# Recognition of a PTS IIA subunit by a helical minibinder

A lone tyrosine marked the binding site on the PTS sugar transporter subunit IIA from Acholeplasmataceae, standing among the leucines of a helical surface. A 76-residue minibinder was varied against this site. All binding outcomes were inferred from computed structures, and nothing was measured.

Target sequence: MNIFKETHIYLDLAIENKQALFNFIGDELKKLGRVTESKDFVRALNKRESEISTGIGDGLAIPHALDTSVLFPTVLYMRLKEPIAYEALDQKPVQEIFSIAMPNSYQKEHLEILSKIANLYLDDATKEALQAANTASKVYQLLSKTLK

Starting binder: NEGETEEEKEKRETIEAIVYIFLLFIHKKALKVDHGDEEKKESLKNQLETLYDKFKKYFNEDAVELMYDIIRELNQ

Computed backbone of the complex, before any changes:
Amino acid sequence: MNIFKETHIYLDLAIENKQALFNFIGDELKKLGRVTESKDFVRALNKRESEISTGIGDGLAIPHALDTSVLFPTVLYMRLKEPIAYEALDQKPVQEIFSIAMPNSYQKEHLEILSKIANLYLDDATKEALQAANTASKVYQLLSKTLK
Amino acid sequence: NEGETEEEKEKRETIEAIVYIFLLFIHKKALKVDHGDEEKKESLKNQLETLYDKFKKYFNEDAVELMYDIIRELNQ
Repeated sequence: MNIFKETHIYLDLAIENKQALFNFIGDELKKLGRVTESKDFVRALNKRESEISTGIGDGLAIPHALDTSVLFPTVLYMRLKEPIAYEALDQKPVQEIFSIAMPNSYQKEHLEILSKIANLYLDDATKEALQAANTASKVYQLLSKTLK
Repeated sequence: NEGETEEEKEKRETIEAIVYIFLLFIHKKALKVDHGDEEKKESLKNQLETLYDKFKKYFNEDAVELMYDIIRELNQ
């Protein structure tokens, strides 16, 4: 079961704000058959975001949730055409997003994926290679071993 | 004052992980800061203080240790 696929990669997205981003995430997860209802996952994202911002810093956000609406563990990678306001701790806008959707009872896997994504961005060489990749195929090559 | 439910435990563990990730990113920036750049040092101190003020109950022992490492780095 593949948590991350080339079809989970979205480059040059025109997204206007954080709520539009969350709606996009829910709609794409529904389209991919990963959630039962877009609105239910969006509600879960908003609930988790209200507990602590997922705008990690340096233009990265990791909106995530465990929810009953999630059928299969899923990670999406999105790169926005223009940065958006996100209420990140460093007050910088966000342009890169990893989103994590997990069924309930997948907490261990959820925490492992969060850690893997953070570690990718803490390594400057890996972060720079990812940011320079301009095709879904190249992004997938860089991420698939880590996110499997 | 009842015991923690599974849902409450999952929420706490997730927020603890996010707090720790914030601290890792602040620490990386602190390690790179030019020590004559007082504006950047103050910005990082403010980020750390905001995180602690809002989420101190989610600072486990590892997070507290990392917070002190950051403070030591910024006070050089």

The binder's first helix supplied most of the interface, with Phe25 against the target's tyrosine, Tyr121. Its second helix met target loop residues Leu89 and Asp90. Each variant was made from the best design so far, called the parent.

## 1. L51Y

L51Y produced weaker predicted binding. In the binder's second helix, tyrosine rested against target Leu89 as leucine had, but binder Phe22 lost its packing with target Ile52, Gly55 and Ile56. The larger ring may have displaced Phe22, and the replacement was dropped.

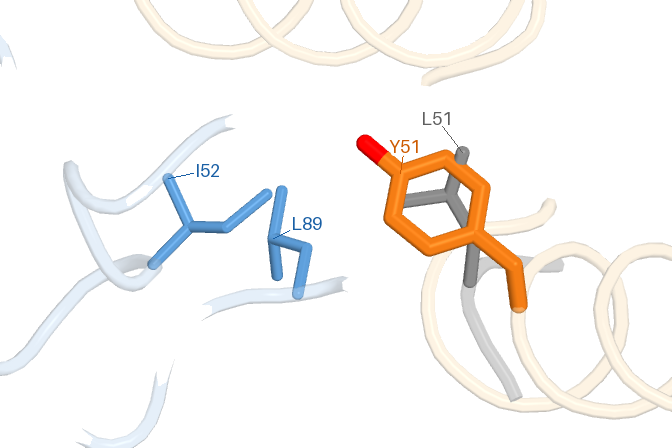
L51Y near target Ile52 and Leu89, with the old side chain gray, the new one orange and target residues blue. Only one of the repeated predictions is pictured each time, with dashes for its possible hydrogen bonds; some don't hold up in repeat predictions, and the text doesn't count them.

## 2. A17L

The effect of A17L was to boost predicted binding. Alanine, in the first helix, had only grazed target Leu111, whereas leucine lay against both Leu111 and Leu114. The added hydrophobic burial probably outweighed the packing lost by binder Thr14 and Ile21. This variant became the parent.

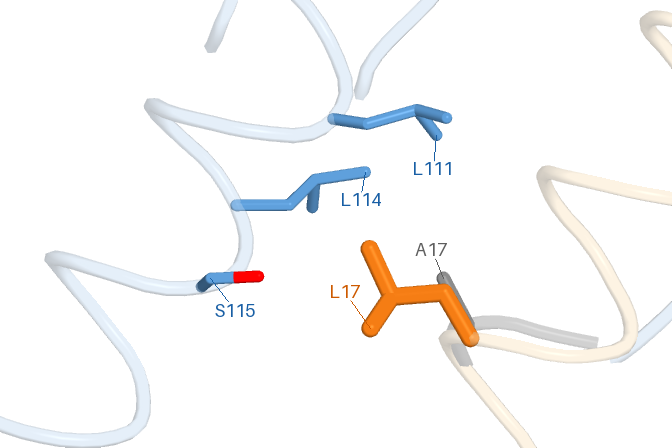
A17L beside target Leu111, Leu114 and Ser115.

## 3. E10S and K32N

Carrying E10S and K32N, the modelled complex appeared about as stable as the parent, which was retained. Early in the first helix, serine preserved glutamate's packing and backbone hydrogen bond with target Gln107. Farther along, asparagine gave up lysine's salt bridge to target Asp124, suggesting that this bridge was dispensable.

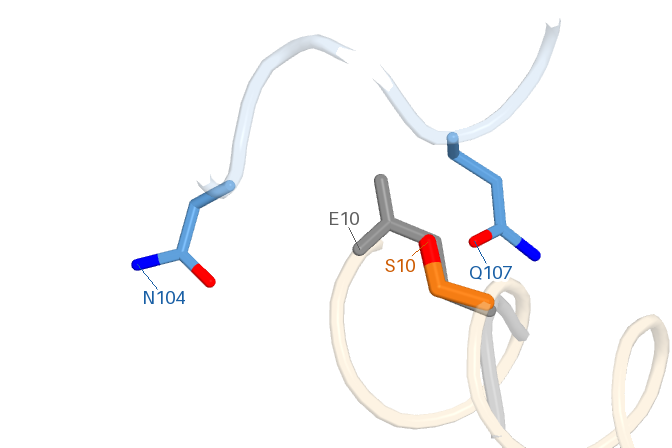
E10S with target Asn104 and Gln107.

## 4. F22R

With F22R in place, predicted binding was about the same as for the parent. Phenylalanine had reached from the first helix to target Ile52, Gly55, Ile56 and Leu89. Arginine instead hydrogen-bonded to the target backbone at Ser53 and Gly55. Polar bonding apparently compensated for lost packing, and the parent stayed.

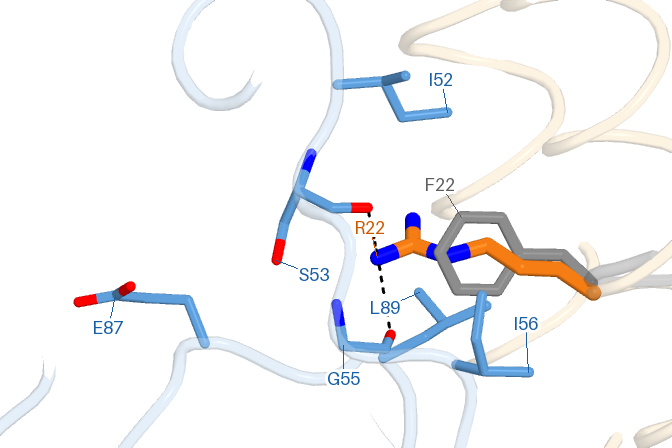
F22R among target Ile52, Ser53, Gly55, Ile56 and Leu89.

## 5. F25I

F25I seemed to hurt predicted binding and was set aside. The first-helix phenylalanine had spanned target Ile56, Ala118, Tyr121 and Leu122, but isoleucine reached only Ile56. The shorter, branched side chain was presumably unable to link the target's loop and helix, despite being hydrophobic.

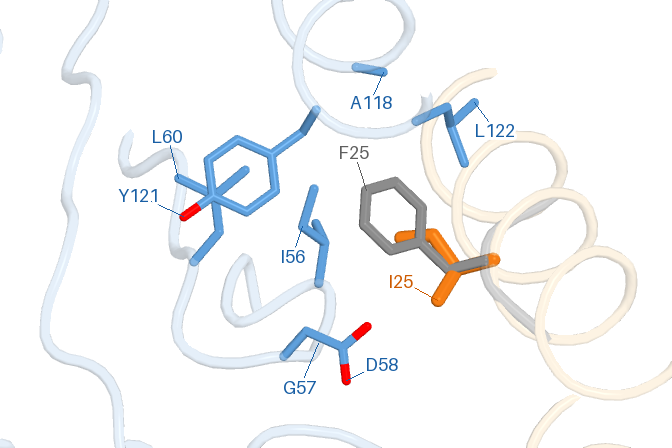
F25I facing target Ile56, Ala118, Tyr121 and Leu122.

## 6. K28W and Q47V

Together, K28W and Q47V produced far weaker predicted binding. In the first helix, tryptophan lay against target Leu122 and Asp124 but lacked lysine's salt bridge to Asp124 and its hydrogen bonds to the Tyr121 and Leu122 backbone. In the second, valine scarcely reached target Leu89, where glutamine had covered Leu89 and Asp90. Either loss could have mattered, and neither replacement was kept.

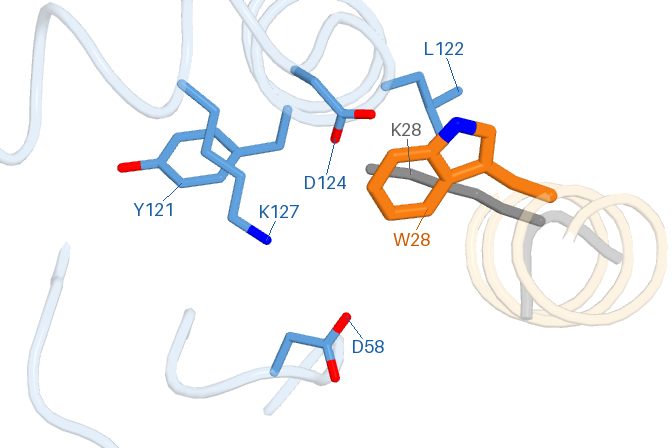
K28W near target Tyr121, Leu122, Asp124 and Lys127.

## 7. F25N

What F25N did was reduce predicted binding sharply. Asparagine merely brushed target Ile56, Gly57 and Asp58, abandoning the ring's contacts with Ala118, Tyr121 and Leu122. A small polar amide probably covered this hydrophobic patch even less well than isoleucine had. Phe25 remained.

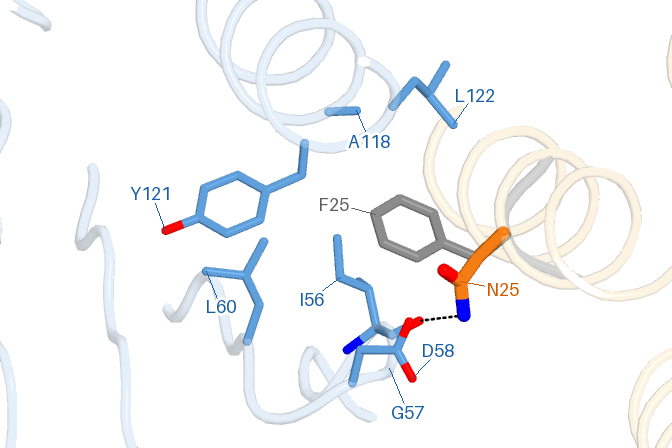
F25N with target Ile56, Gly57, Asp58 and Tyr121.

## 8. F22Q and Q47Y

Carrying F22Q and Q47Y, the modelled complex appeared less stable than the parent. Gln22 exchanged the ring's packing for a hydrogen bond to the backbone of target Gly55. Tyr47 still met target Leu89 and Asp90, but binder Thr50 lost Leu89 and binder Phe25 lost target Ala118. The two effects could not be separated, and the pair was discarded.

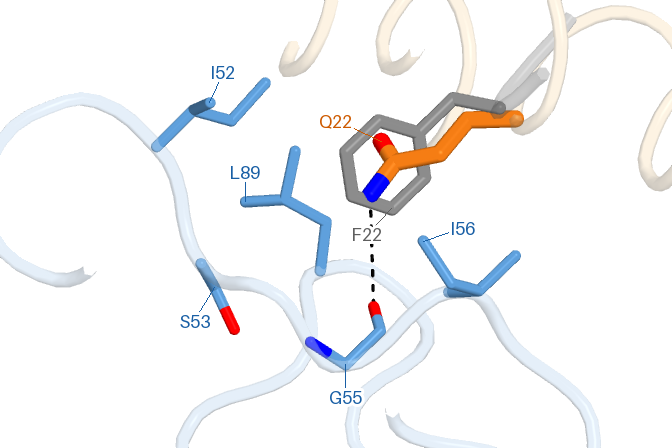
F22Q beside target Ile52, Ser53, Gly55 and Ile56.

## 9. E10I and L51P

With E10I and L51P in place, predicted binding was much weaker, and the parent stood. Isoleucine maintained glutamate's contacts with target Gln107, although binder Glu13 lost its hydrogen bond there. Proline largely gave up leucine's contact with target Leu89. It may also have distorted the second helix, but it was not tested alone.

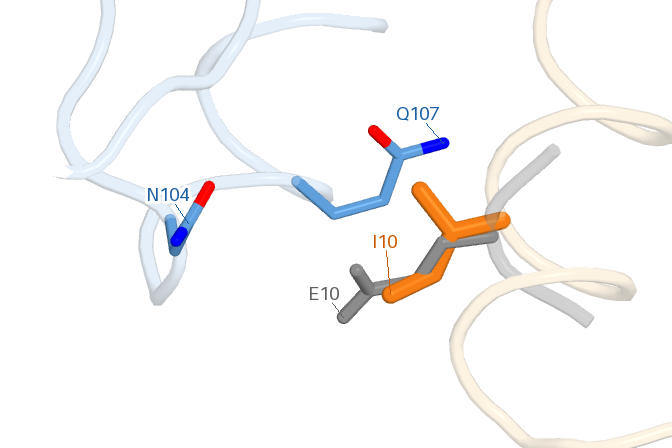
E10I near target Asn104 and Gln107.

## 10. E10N

E10N seemed not to matter for predicted binding and was not adopted. Asparagine made the same packing contact and backbone hydrogen bond with target Gln107 as glutamate. A main-chain interaction would explain why the side chain's charge counted for little.

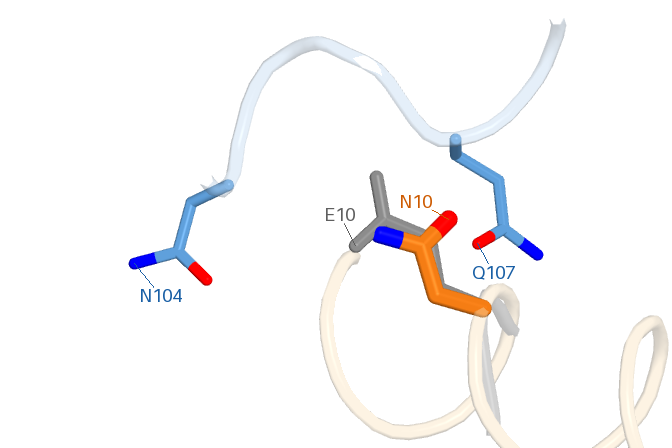
E10N alongside target Asn104 and Gln107.

## 11. E7Q and E13R

E7Q and E13R produced much weaker predicted binding and were rejected. In the first helix, Gln7 lost glutamate's marginal contact with target Lys47. Arg13 lost the hydrogen bond to target Gln107 and only skimmed Leu111. That missing bond or the shift toward positive charge may have been responsible, but neither replacement was isolated.

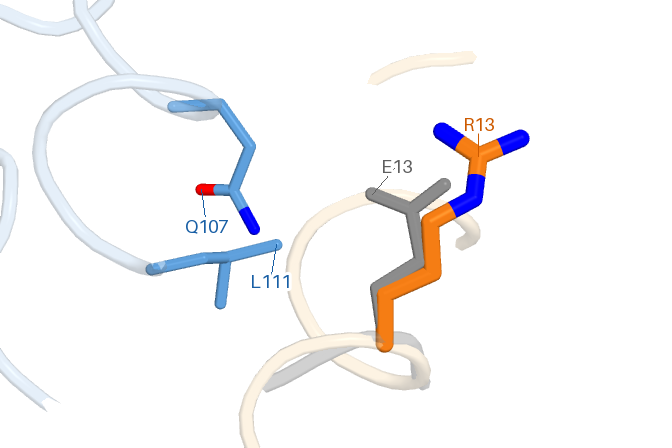
E13R with target Gln107 and Leu111.

## 12. K29L and F55I

The joint effect of K29L and F55I was to reduce predicted binding greatly. Leu29, in the first helix, forfeited lysine's salt bridges to target Asp58 and Asp90. Ile55, in a binder loop, kept phenylalanine's contact with target Ile52, while packing shifted around binder Ile18 and Ile21. Lost charge pairing was a plausible but unproven cause. The parent was unchanged.

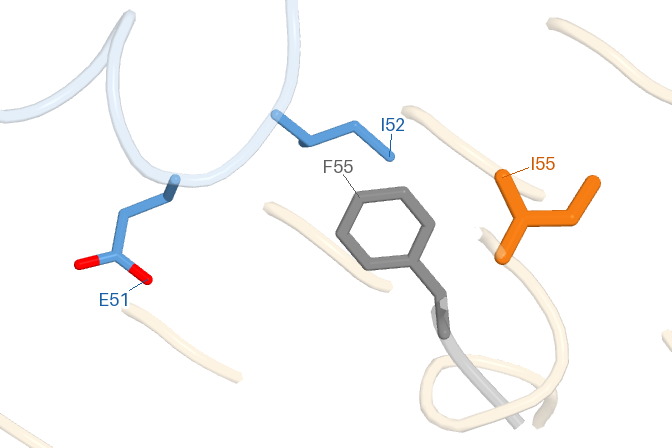
F55I beside target Glu51 and Ile52.

## 13. L51Q

Carrying L51Q, the modelled complex appeared roughly as stable as the parent. Glutamine preserved leucine's packing against target Leu89 and added a hydrogen bond to its backbone, while first-helix contacts were both gained and lost. The position apparently tolerated a flexible polar side chain, but leucine was retained.

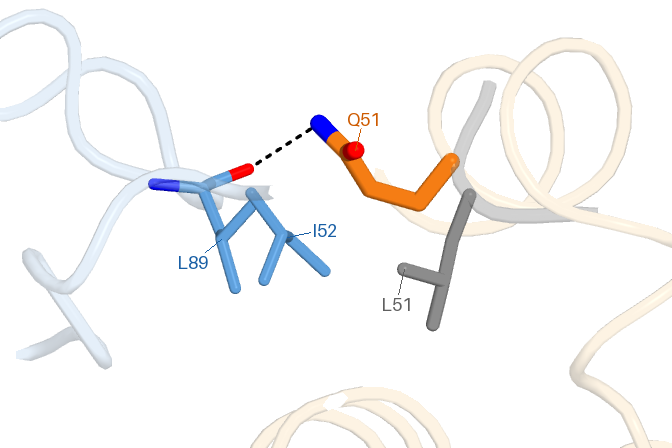
L51Q near target Ile52 and Leu89.

## 14. F22K and F55V

With F22K and F55V in place, predicted binding was stronger than for the parent. Lys22 lost most of the ring's packing but stayed against target Ile52 and hydrogen-bonded to the backbone of Ser53 and Gly55. Val55 also maintained contact with Ile52, and binder Ile15 gained packing with target Arg48 and Glu51, although binder Ile18 lost target Ile52 and Leu114.

Lysine's hydrocarbon stem and charged tip plausibly suited a loop offering both nonpolar surface and carbonyl oxygens. Neither replacement could be credited alone, and both passed into the new parent.

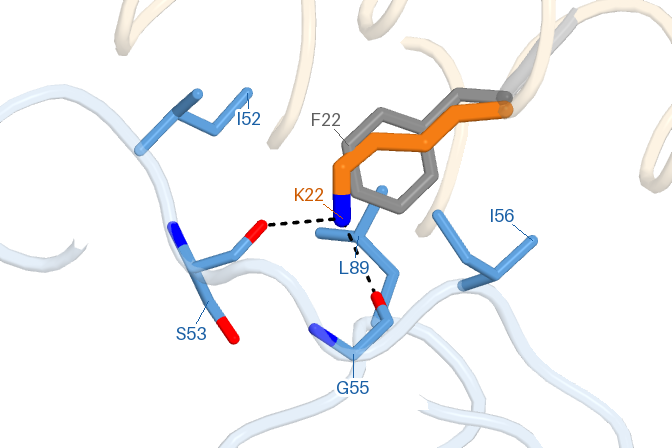
F22K among target Ile52, Ser53, Gly55, Ile56 and Leu89.

## 15. I21L

I21L seemed to impair predicted binding and was dropped. In the first helix, isoleucine had touched target Ile56, Leu114 and Ala118, whereas leucine held only Ala118. Binder Ile18 gained packing, evidently without compensating. Since the two side chains are isomers, the difference probably lay in their branching.

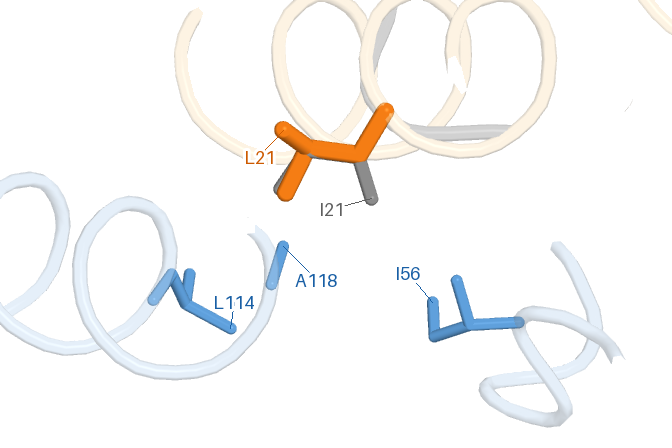
I21L facing target Ile56, Leu114 and Ala118.

## 16. K28F

K28F produced weaker predicted binding, so lysine stayed. Like tryptophan earlier, phenylalanine rested against target Leu122 and Asp124, without the hydrogen bond to the former's backbone or the salt bridge to the latter. Binder Lys11 also lost its bridge to target Glu51. The site seemed to prefer a charged donor at position 28, despite nearby target Lys127.

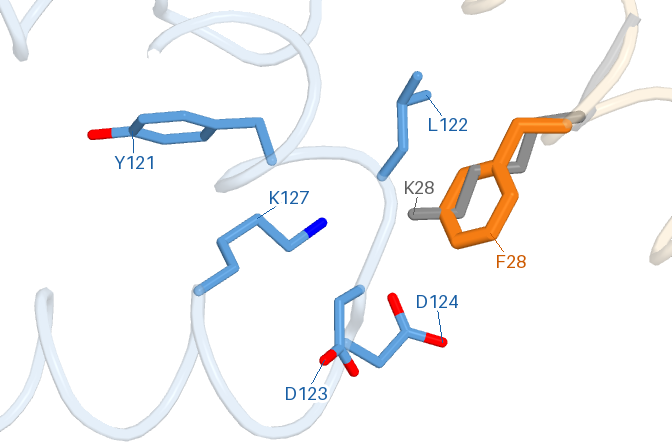
K28F near target Tyr121, Leu122, Asp124 and Lys127.

## 17. E10S

E10S, on its own, left predicted binding essentially as it was. Serine again reproduced glutamate's packing and backbone hydrogen bond with target Gln107, supporting the inference that this side chain contributed little. The replacement was not carried forward.

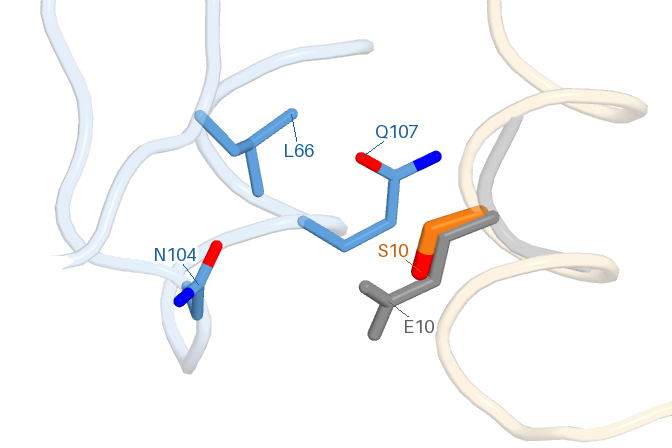
E10S with target Leu66, Asn104 and Gln107.

## The final design and the target's preferences

The best design overall was variant 14, which carried A17L, F22K and F55V. It was predicted to bind better than the starting binder, and its interface was modelled with confidence.

Final sequence: NEGETEEEKEKRETIELIVYIKLLFIHKKALKVDHGDEEKKESLKNQLETLYDKVKKYFNEDAVELMYDIIRELNQ

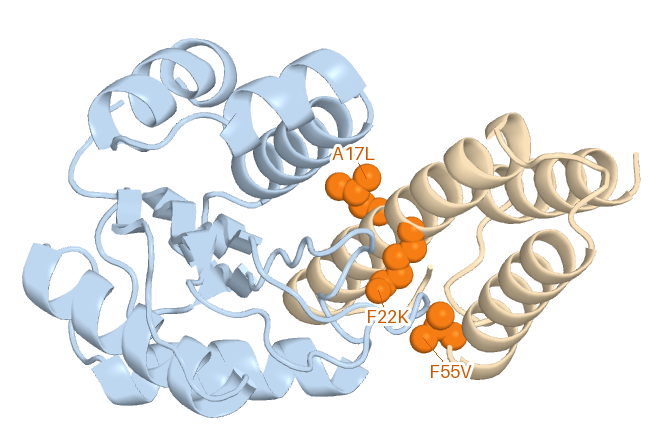
The whole final complex, with the target pale blue, the binder pale orange and side chains differing from the start as orange spheres.

The predictions favored a closely fitted hydrophobic face on the binder's first helix: leucine at 17 for target Leu111 and Leu114, isoleucine at 21, and phenylalanine at 25 between target Ile56 and Tyr121. Around it they favored lysine at 28 for target Asp124 and, when introduced together, lysine at 22 and valine at 55 near target Ile52. Support for keeping binder Glu13, Lys29 and Gln47 came only from paired replacements.

Binder position 10 accepted serine or asparagine, and position 51 accepted glutamine beside target Leu89. The predictions disfavored smaller or polar residues at 25, leucine at 21, aromatic rings at 28, and tyrosine or, less certainly, proline at 51.